Changes to a minibinder against NIP7

A phenylalanine on a helix, with lysine and glutamate side chains close by, marks this site on the fungal 60S ribosome subunit biogenesis protein NIP7. The starting design, a 65-residue minibinder, lays its strands across that helix and a neighbouring one. The structures and binding outcomes here are all predictions, with no measured affinity behind them.

Target: MRQLTEQETKTLFEKLANYTGRSLNNLITTSDDPNDRYVFRLHGNRVYYARLSMVNLASAFPRPNILSLGTCLGKFTKGGKFMMHITALDVIAPHARYKVWIKPNGEMPFMYGGNIVKAHIGRWSEDCPEHAGVVVYNMNDTPLGFGISARSSAESKRLEATAVIIFRQADAGEFLRSEDTLFTT

Starting binder: EIELDLDDVDGDPVILDDYFVYEDDDGDIIYSVVVVWFDDDDNLHFRFYYLNADGEILEVKEEVN

The two are predicted to dock like this:
């Protein structure tokens, strides 16, 4: 595992900020313990969000268990973009700026890999611009995944019931469909 | 331990206390430190400090997104 370069850090933080806005600073500084803060580490093409103490402990061993060190946020592509994985949901959801709550009729379609249409929308946390990162919740406040707004929340009010409002990026159903693609080391 | 003067930053800067370490072409150790903050318009700013092993600032770069 290694630290991220400047460009990798910029690319990662820009992606995270699209979901968190200003709360990115809280995500970066997460921890009440100044001696055991969270850090970002690259292993292969995957970025891990882990406590510094666990990273340091793992470096003392020849073959550390990467899955026990922290949370995989996603991976860098060959094109230099960062793709967030569903495993990042628990890290970003507490800091999400834009949230959508979907009705019960939208839960199964979303968790089977579908996009969110207008008919699925219950409410928004605030007015959401187009192309923003959005964390998706059910009506019981359970995070289900995340996506990118295809249309602003304001424009969506004028669209038909079948119009796509959020492009799915990741959903909790991925844990059931493809475990080996999410937890490779 | 790295000390940076951030008095010119108009906001609440966060130093990513986890810097990238590499060797330049001459074999000297270089530390790259990232500072981030949001301005009043919610733009994300990056400032990259490049330091030698003695803590001297060799270069500073800034980007805004």
């Amino acid at each position: 595992m290694r630290q991220l370069t400047e460009q990798e850090t910029k690319t990662l933080f820009e992606k995270l900020a699209n979901y968190t806005g200003r709360s990115l600073n809280n995500l970066i500084t997460t921890s009440d313990d100044p001696n055991d803060r969270y850090v970002f580490r690259l292993h292969g093409n995957r970025v891990y969000y882990a406590r510094l103490s666990m990273v340091n402990l793992a470096s003392a061993f020849p073959r550390p268990n990467i899955l026990s060190l922290g949370t995989c946020l996603g991976k860098f592509t060959k094109g230099g973009k960062f793709m967030m994985h569903i495993t990042a949901l628990d890290v970003i959801a507490p800091h999400a700026r834009y949230k959508v709550w979907i009705k019960p009729n939208g839960e199964m379609p979303f968790m089977y890999g579908g996009n969110i249409v207008k008919a699925h929308i219950g409410r928004w946390s605030e007015d959401c611009p187009e192309h923003a990162g959005v964390v998706v919740y059910n009506m019981n406040d359970t995070p289900l995944g995340f996506g990118i707004s295809a249309r602003s929340s304001a424009e969506s009010k004028r669209l038909e019931a079948t119009a796509v409002i959020i492009f799915r990026q990741a959903d909790a159903g991925e844990f059931l469909r493809s475990e080996d693609t999410l937890f490779t080391t | 331990e790295i000390e940076l003067d951030l008095d010119d930053v108009d906001g609440d800067p966060v130093i990513l206390d986890d810097y990238f370490v590499y060797e330049d072409d001459d074999g000297d150790i270089i530390y790259s430190v990232v500072v981030v903050w949001f301005d009043d318009d919610d733009n994300l700013h990056f400032r990259f400090y490049y330091l030698n092993a003695d803590g001297e600032i060799l270069e500073v770069k800034e980007e805004v997104n």

Every change is in the binder, and each mutant is built on and compared with the running best, initially the starting design.

1. For this binder, S32T + E63D is predicted to be about neutral for binding, so the running best stays. In strand 3, S32 hydrogen-bonds to target E6, which threonine only grazes. In strand 5, aspartate keeps the glutamate's salt bridge to target K10. The shorter acid evidently still reaches, and the lost hydrogen bond seems to matter little here.

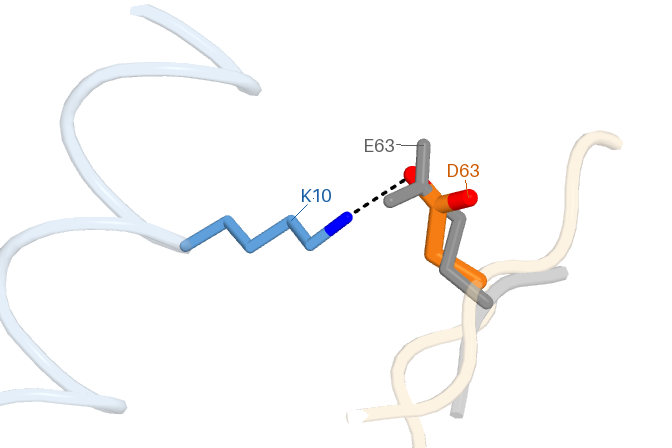
E63D beside target K10, with the old side chain gray, the new one orange and target residues blue. These views use one predicted model apiece and draw its polar contacts as dashes; a bond that most other predictions lack is treated as absent in the text.

2. Adding D18T + F20E should make binding weaker. Both positions lie in a binder loop. D18 rests against target V39 and pairs with target R41, whereas threonine finds no lasting partner. F20 lies against target T5, while glutamate just brushes target Q3. Binder D17 takes over the salt bridge to R41, but that apparently cannot make up for the lost contacts.

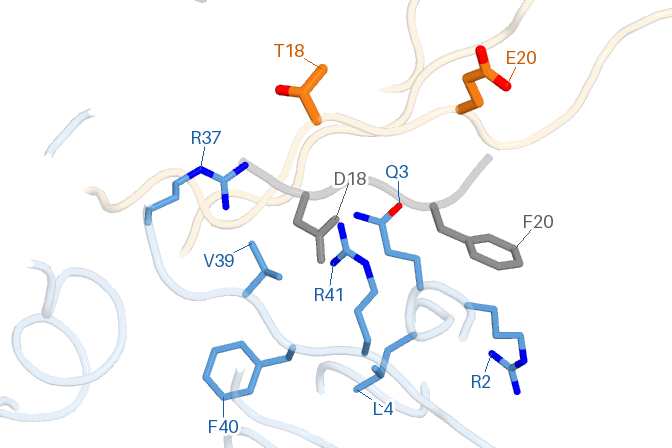
D18T and F20E, with target Q3, V39 and R41 among the residues drawn.

3. With D18Q + F20Y, modelled binding moves downward from the running best. Glutamine touches target F40 but has no charge to pair with target R41. Tyrosine trades the contact with target T5 for one with target Q3, including a backbone hydrogen bond. Losing the acid at 18 is a plausible cost, though position 20 changes too.

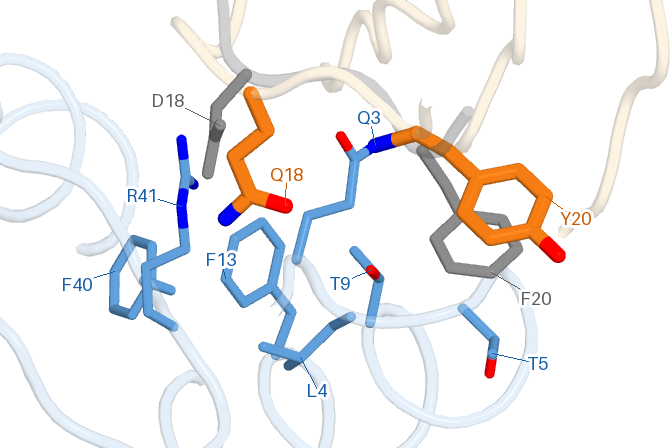
D18Q and F20Y near target Q3, T5, F40 and R41.

4. Upon V14I + V36I, the complex is predicted to form far more readily, and this becomes the running best. In strand 1, V14 touches target N25, I28 and T29, and isoleucine retains only N25. In strand 3, position 36 meets target F13 before and after. Binder V34 and F48 gain contacts with target E6 and K10, respectively. Slightly larger, still beta-branched side chains may seat the sheet more snugly, but the contacts hardly explain so large a gain, and neither change can be credited alone.

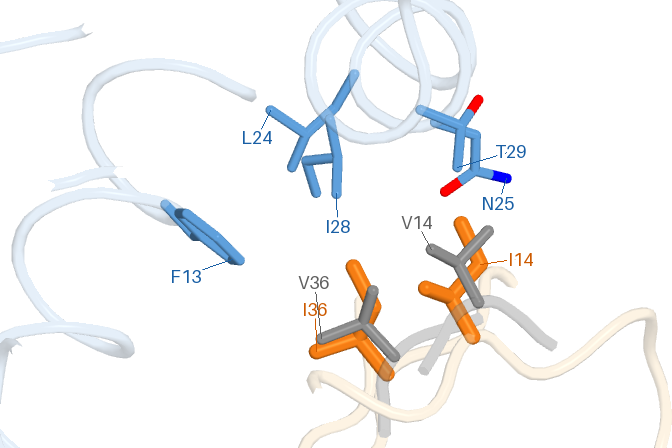
V14I and V36I with target F13, L24, N25, I28 and T29.

5. The D18Q + F38Q mutant is predicted to bind far less strongly than the running best. In strand 3, F38 covers target G21, R22, L24 and N25, while glutamine offers only a hydrogen bond to the G21 backbone. Q18 gives up target V39 and R41 for Q3, and the binder shifts on the target. A polar amide is probably a poor substitute for the broad ring, and the lost salt bridge may add to the cost.

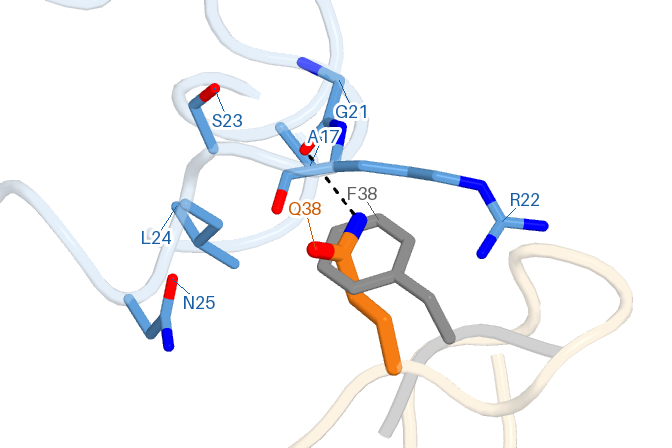
F38Q beside target G21, R22, L24 and N25.

6. For this binder, I14T + D40E is predicted to hinder binding greatly. Threonine replaces isoleucine's packing against target N25 with a hydrogen bond. The loop acid at binder position 40 only skims target R22 in either form, which points to position 14 as the likelier cause. Nonpolar bulk may be worth more there than a hydrogen bond that water could also supply.

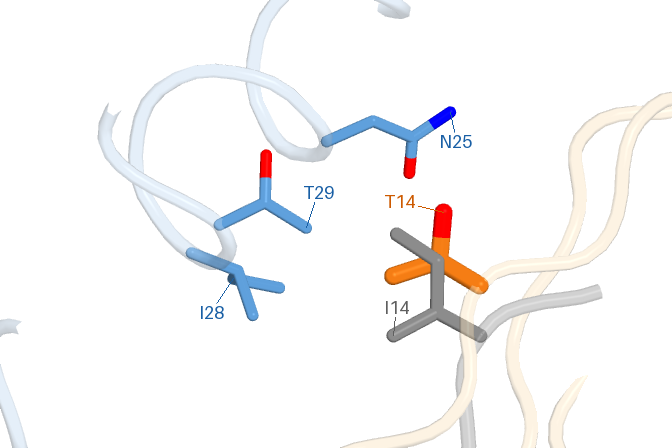
I14T facing target N25, I28 and T29.

7. Adding I14Y + V34H should make binding much weaker. Tyrosine keeps target N25 and also reaches T29. In strand 3, histidine leaves valine's partner, target E6, for target T5 and T9, hydrogen-bonding to the latter. Meanwhile binder S32 loses its hydrogen bond to E6, and binder D42 its salt bridge to target R97. The rings may be too bulky to let the sheet sit as before.

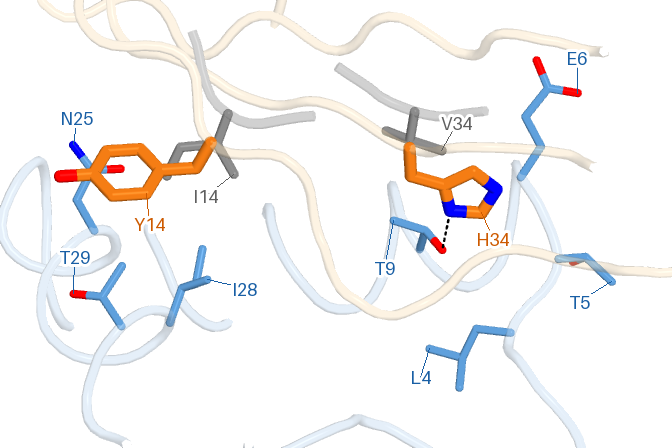
I14Y and V34H with target T5, E6, T9, N25 and T29.

8. After F20Y + F38A, modelled binding moves sharply downward. Tyrosine keeps the contacts F20 now makes with target L4 and T5, adding target Q3 and a hydrogen bond to target T9. Alanine abandons the patch from target G21 to N25, apart from a backbone hydrogen bond to N25, and binder D39 loses its backbone bond to target R22. As in mutant 5, removing the ring at 38 looks costly, although neither mutant tests that alone.

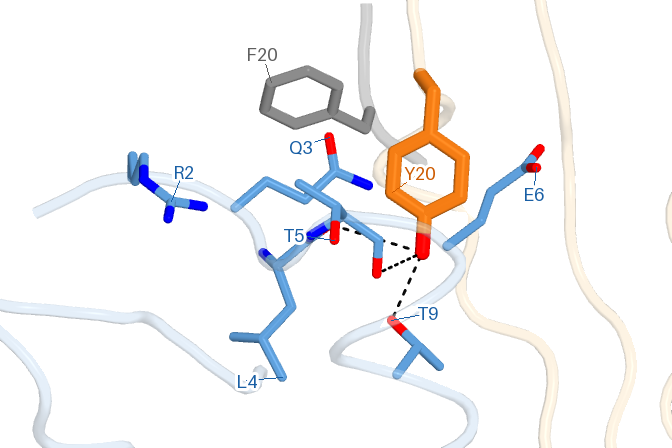
F20Y among target Q3, L4, T5 and T9.

9. Upon L16V + D17S, the complex is expected to form far less readily. In strand 1, valine still touches target F13, as leucine does. In the adjoining loop, serine turns a salt bridge with target R37 into a hydrogen bond and close contact. Shallower packing or the lost charge could be responsible, but these modest differences leave the size of the drop unexplained.

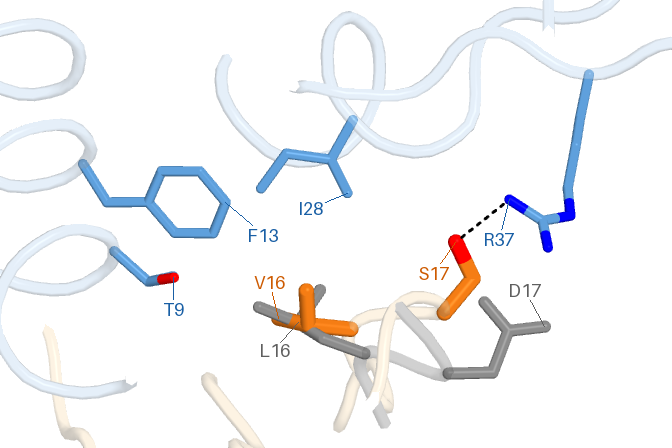
L16V and D17S near target F13 and R37.

10. The Y19L + Y50R mutant is predicted to bind more strongly and becomes the running best. Loop residue Y19 scarcely reaches target Q3, whereas leucine settles against target E6. In strand 4, arginine replaces tyrosine's hydrogen bond and packing at E6 with a salt bridge. Binder F20 also gains a backbone-to-backbone hydrogen bond with target L4. Charge pairing and a better seated loop could both contribute, and the gain comes despite binder D17 losing its salt bridge to target R37.

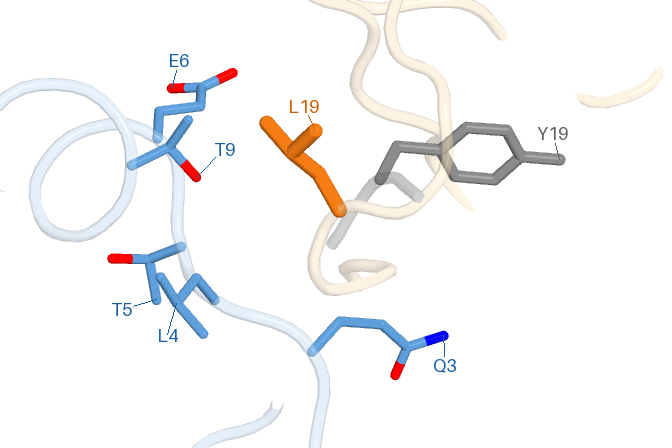
Y19L beside target Q3, L4 and E6.

11. For this binder, L16F + L19F is predicted to hinder binding. F16 extends beyond leucine's partner, target F13, to target T9, I28 and F40. F19 keeps target E6 and adds T5 and T9. Yet binder F20 loses its backbone bond to target L4, and binder I14 leaves target T29. The rings touch more of the target, but seemingly at the expense of their neighbours' fit.

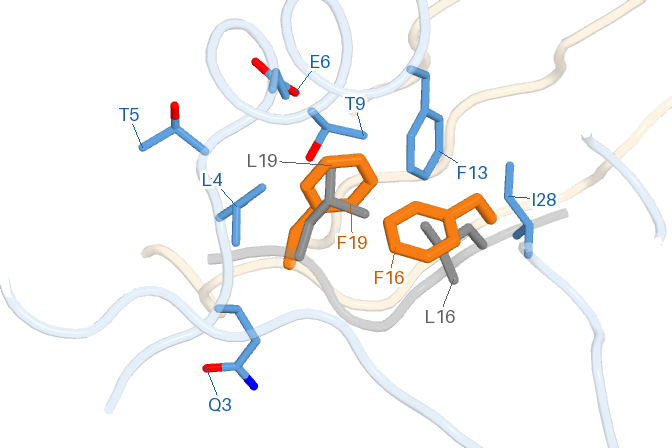
L19F and L16F with target T5, E6, T9, F13 and I28.

12. Adding L19R + E63R should make binding much weaker. R19 leaves target E6 and makes a backbone hydrogen bond to target Q3, while binder F20 again loses its bond to target L4. R63 has no persistent partner, whereas the glutamate pairs with target K10. Putting a positive charge near that lysine is probably unfavourable, and the rearranged loop may compound it.

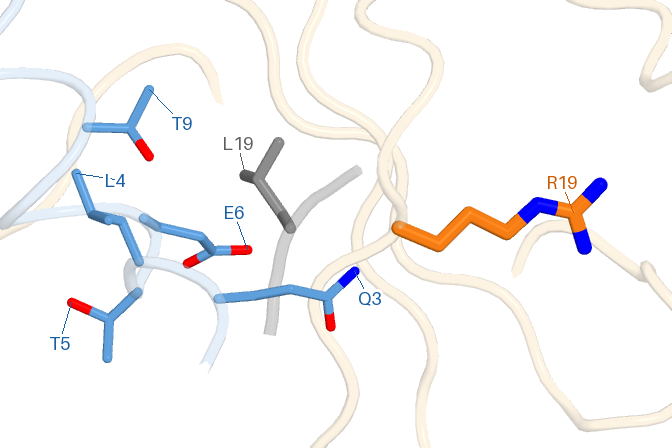
L19R near target Q3, L4 and E6.

13. With L44Y + F46G, modelled binding moves downward. Both sit in strand 4. Tyrosine keeps leucine's contact with target L24 and spreads onto target F13, E14 and A17. Glycine gives up everything F46 does against target K10, F13 and E14. The tyrosine may partly cover the vacated surface, but glycine leaves a gap and tends to destabilize a strand.

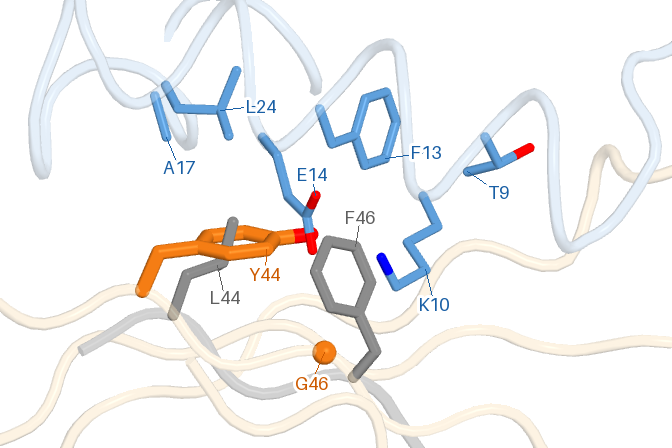
L44Y and F46G facing target K10, F13, E14, A17 and L24.

14. Upon R50H + E63D, the complex is predicted to form less readily. Histidine touches and hydrogen-bonds to target E6, but arginine's salt bridge is gone. Aspartate preserves the pairing with target K10, though binder N65 slips off target E14. Since E63D is tolerated alongside S32T in mutant 1, the loss of charge at 50 is the likelier explanation.

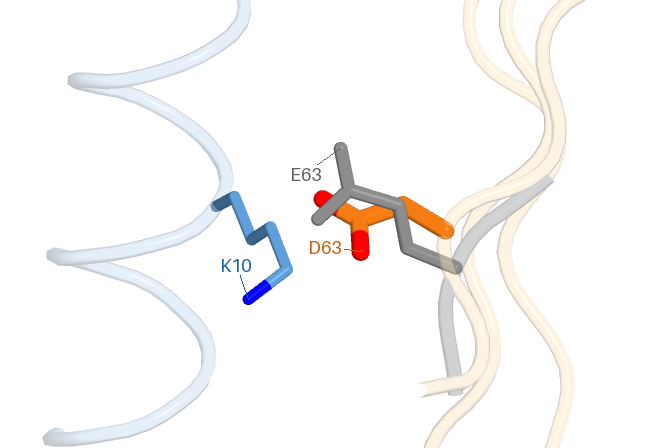
E63D next to target K10.

15. The I14Y + L19E mutant is predicted to bind far less strongly than the running best. Isoleucine here touches target N25 and T29, and tyrosine exchanges N25 for I28. E19 leaves target E6, plausibly through like-charge repulsion, and makes a backbone hydrogen bond to target Q3. Binder F20 loses target R2, Q3 and the backbone bond to L4. Either change could account for the drop.

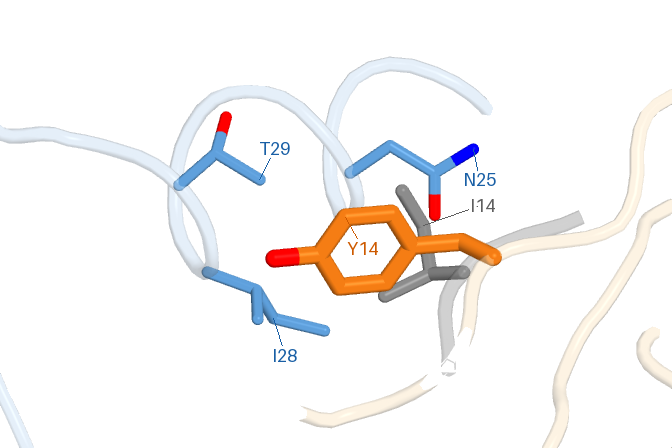
I14Y against target N25, I28 and T29.

The best design overall is mutant 10, which carries V14I + V36I + Y19L + Y50R. It is predicted to bind far better than the start, with a confidently modelled interface.

Final binder: EIELDLDDVDGDPIILDDLFVYEDDDGDIIYSVVVIWFDDDDNLHFRFYRLNADGEILEVKEEVN

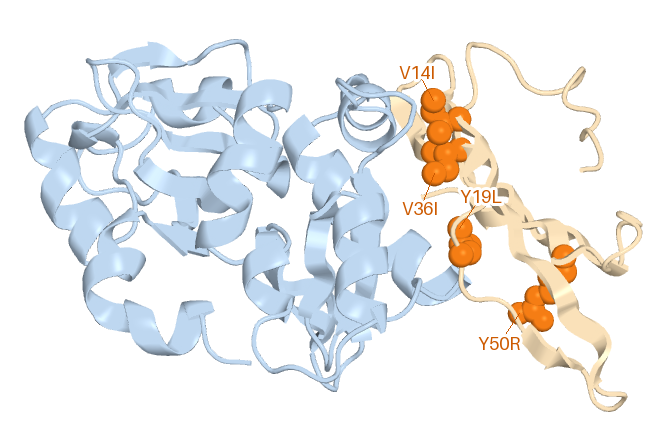
The final complex, with the target pale blue, the binder pale orange and side chains that differ from the start as orange spheres.

The predictions favor a nonpolar sheet face over target F13, supplied by binder L16, I36 and F46. Beside it, they favor isoleucine at 14 against target N25 and T29, and phenylalanine at 38 across target G21, R22 and L24. In the binder loop, leucine at 19 meets target E6 and goes with the backbone bond from binder F20 to target L4, which every later replacement at 19 loses. Around this core they favor complementary charges: arginine at 50 for target E6, an acid at 63 for target K10 and aspartate at 18 for target R41, while binder D42, never varied, pairs with target R22 and R97.

Because the changes come in pairs, these preferences remain inferences. The predictions argue against removing the rings at 38 or 46, placing threonine or tyrosine at 14, putting a charge at 19, or reversing the charge at 63. They also give little support to adding aromatic bulk simply to touch more of the target.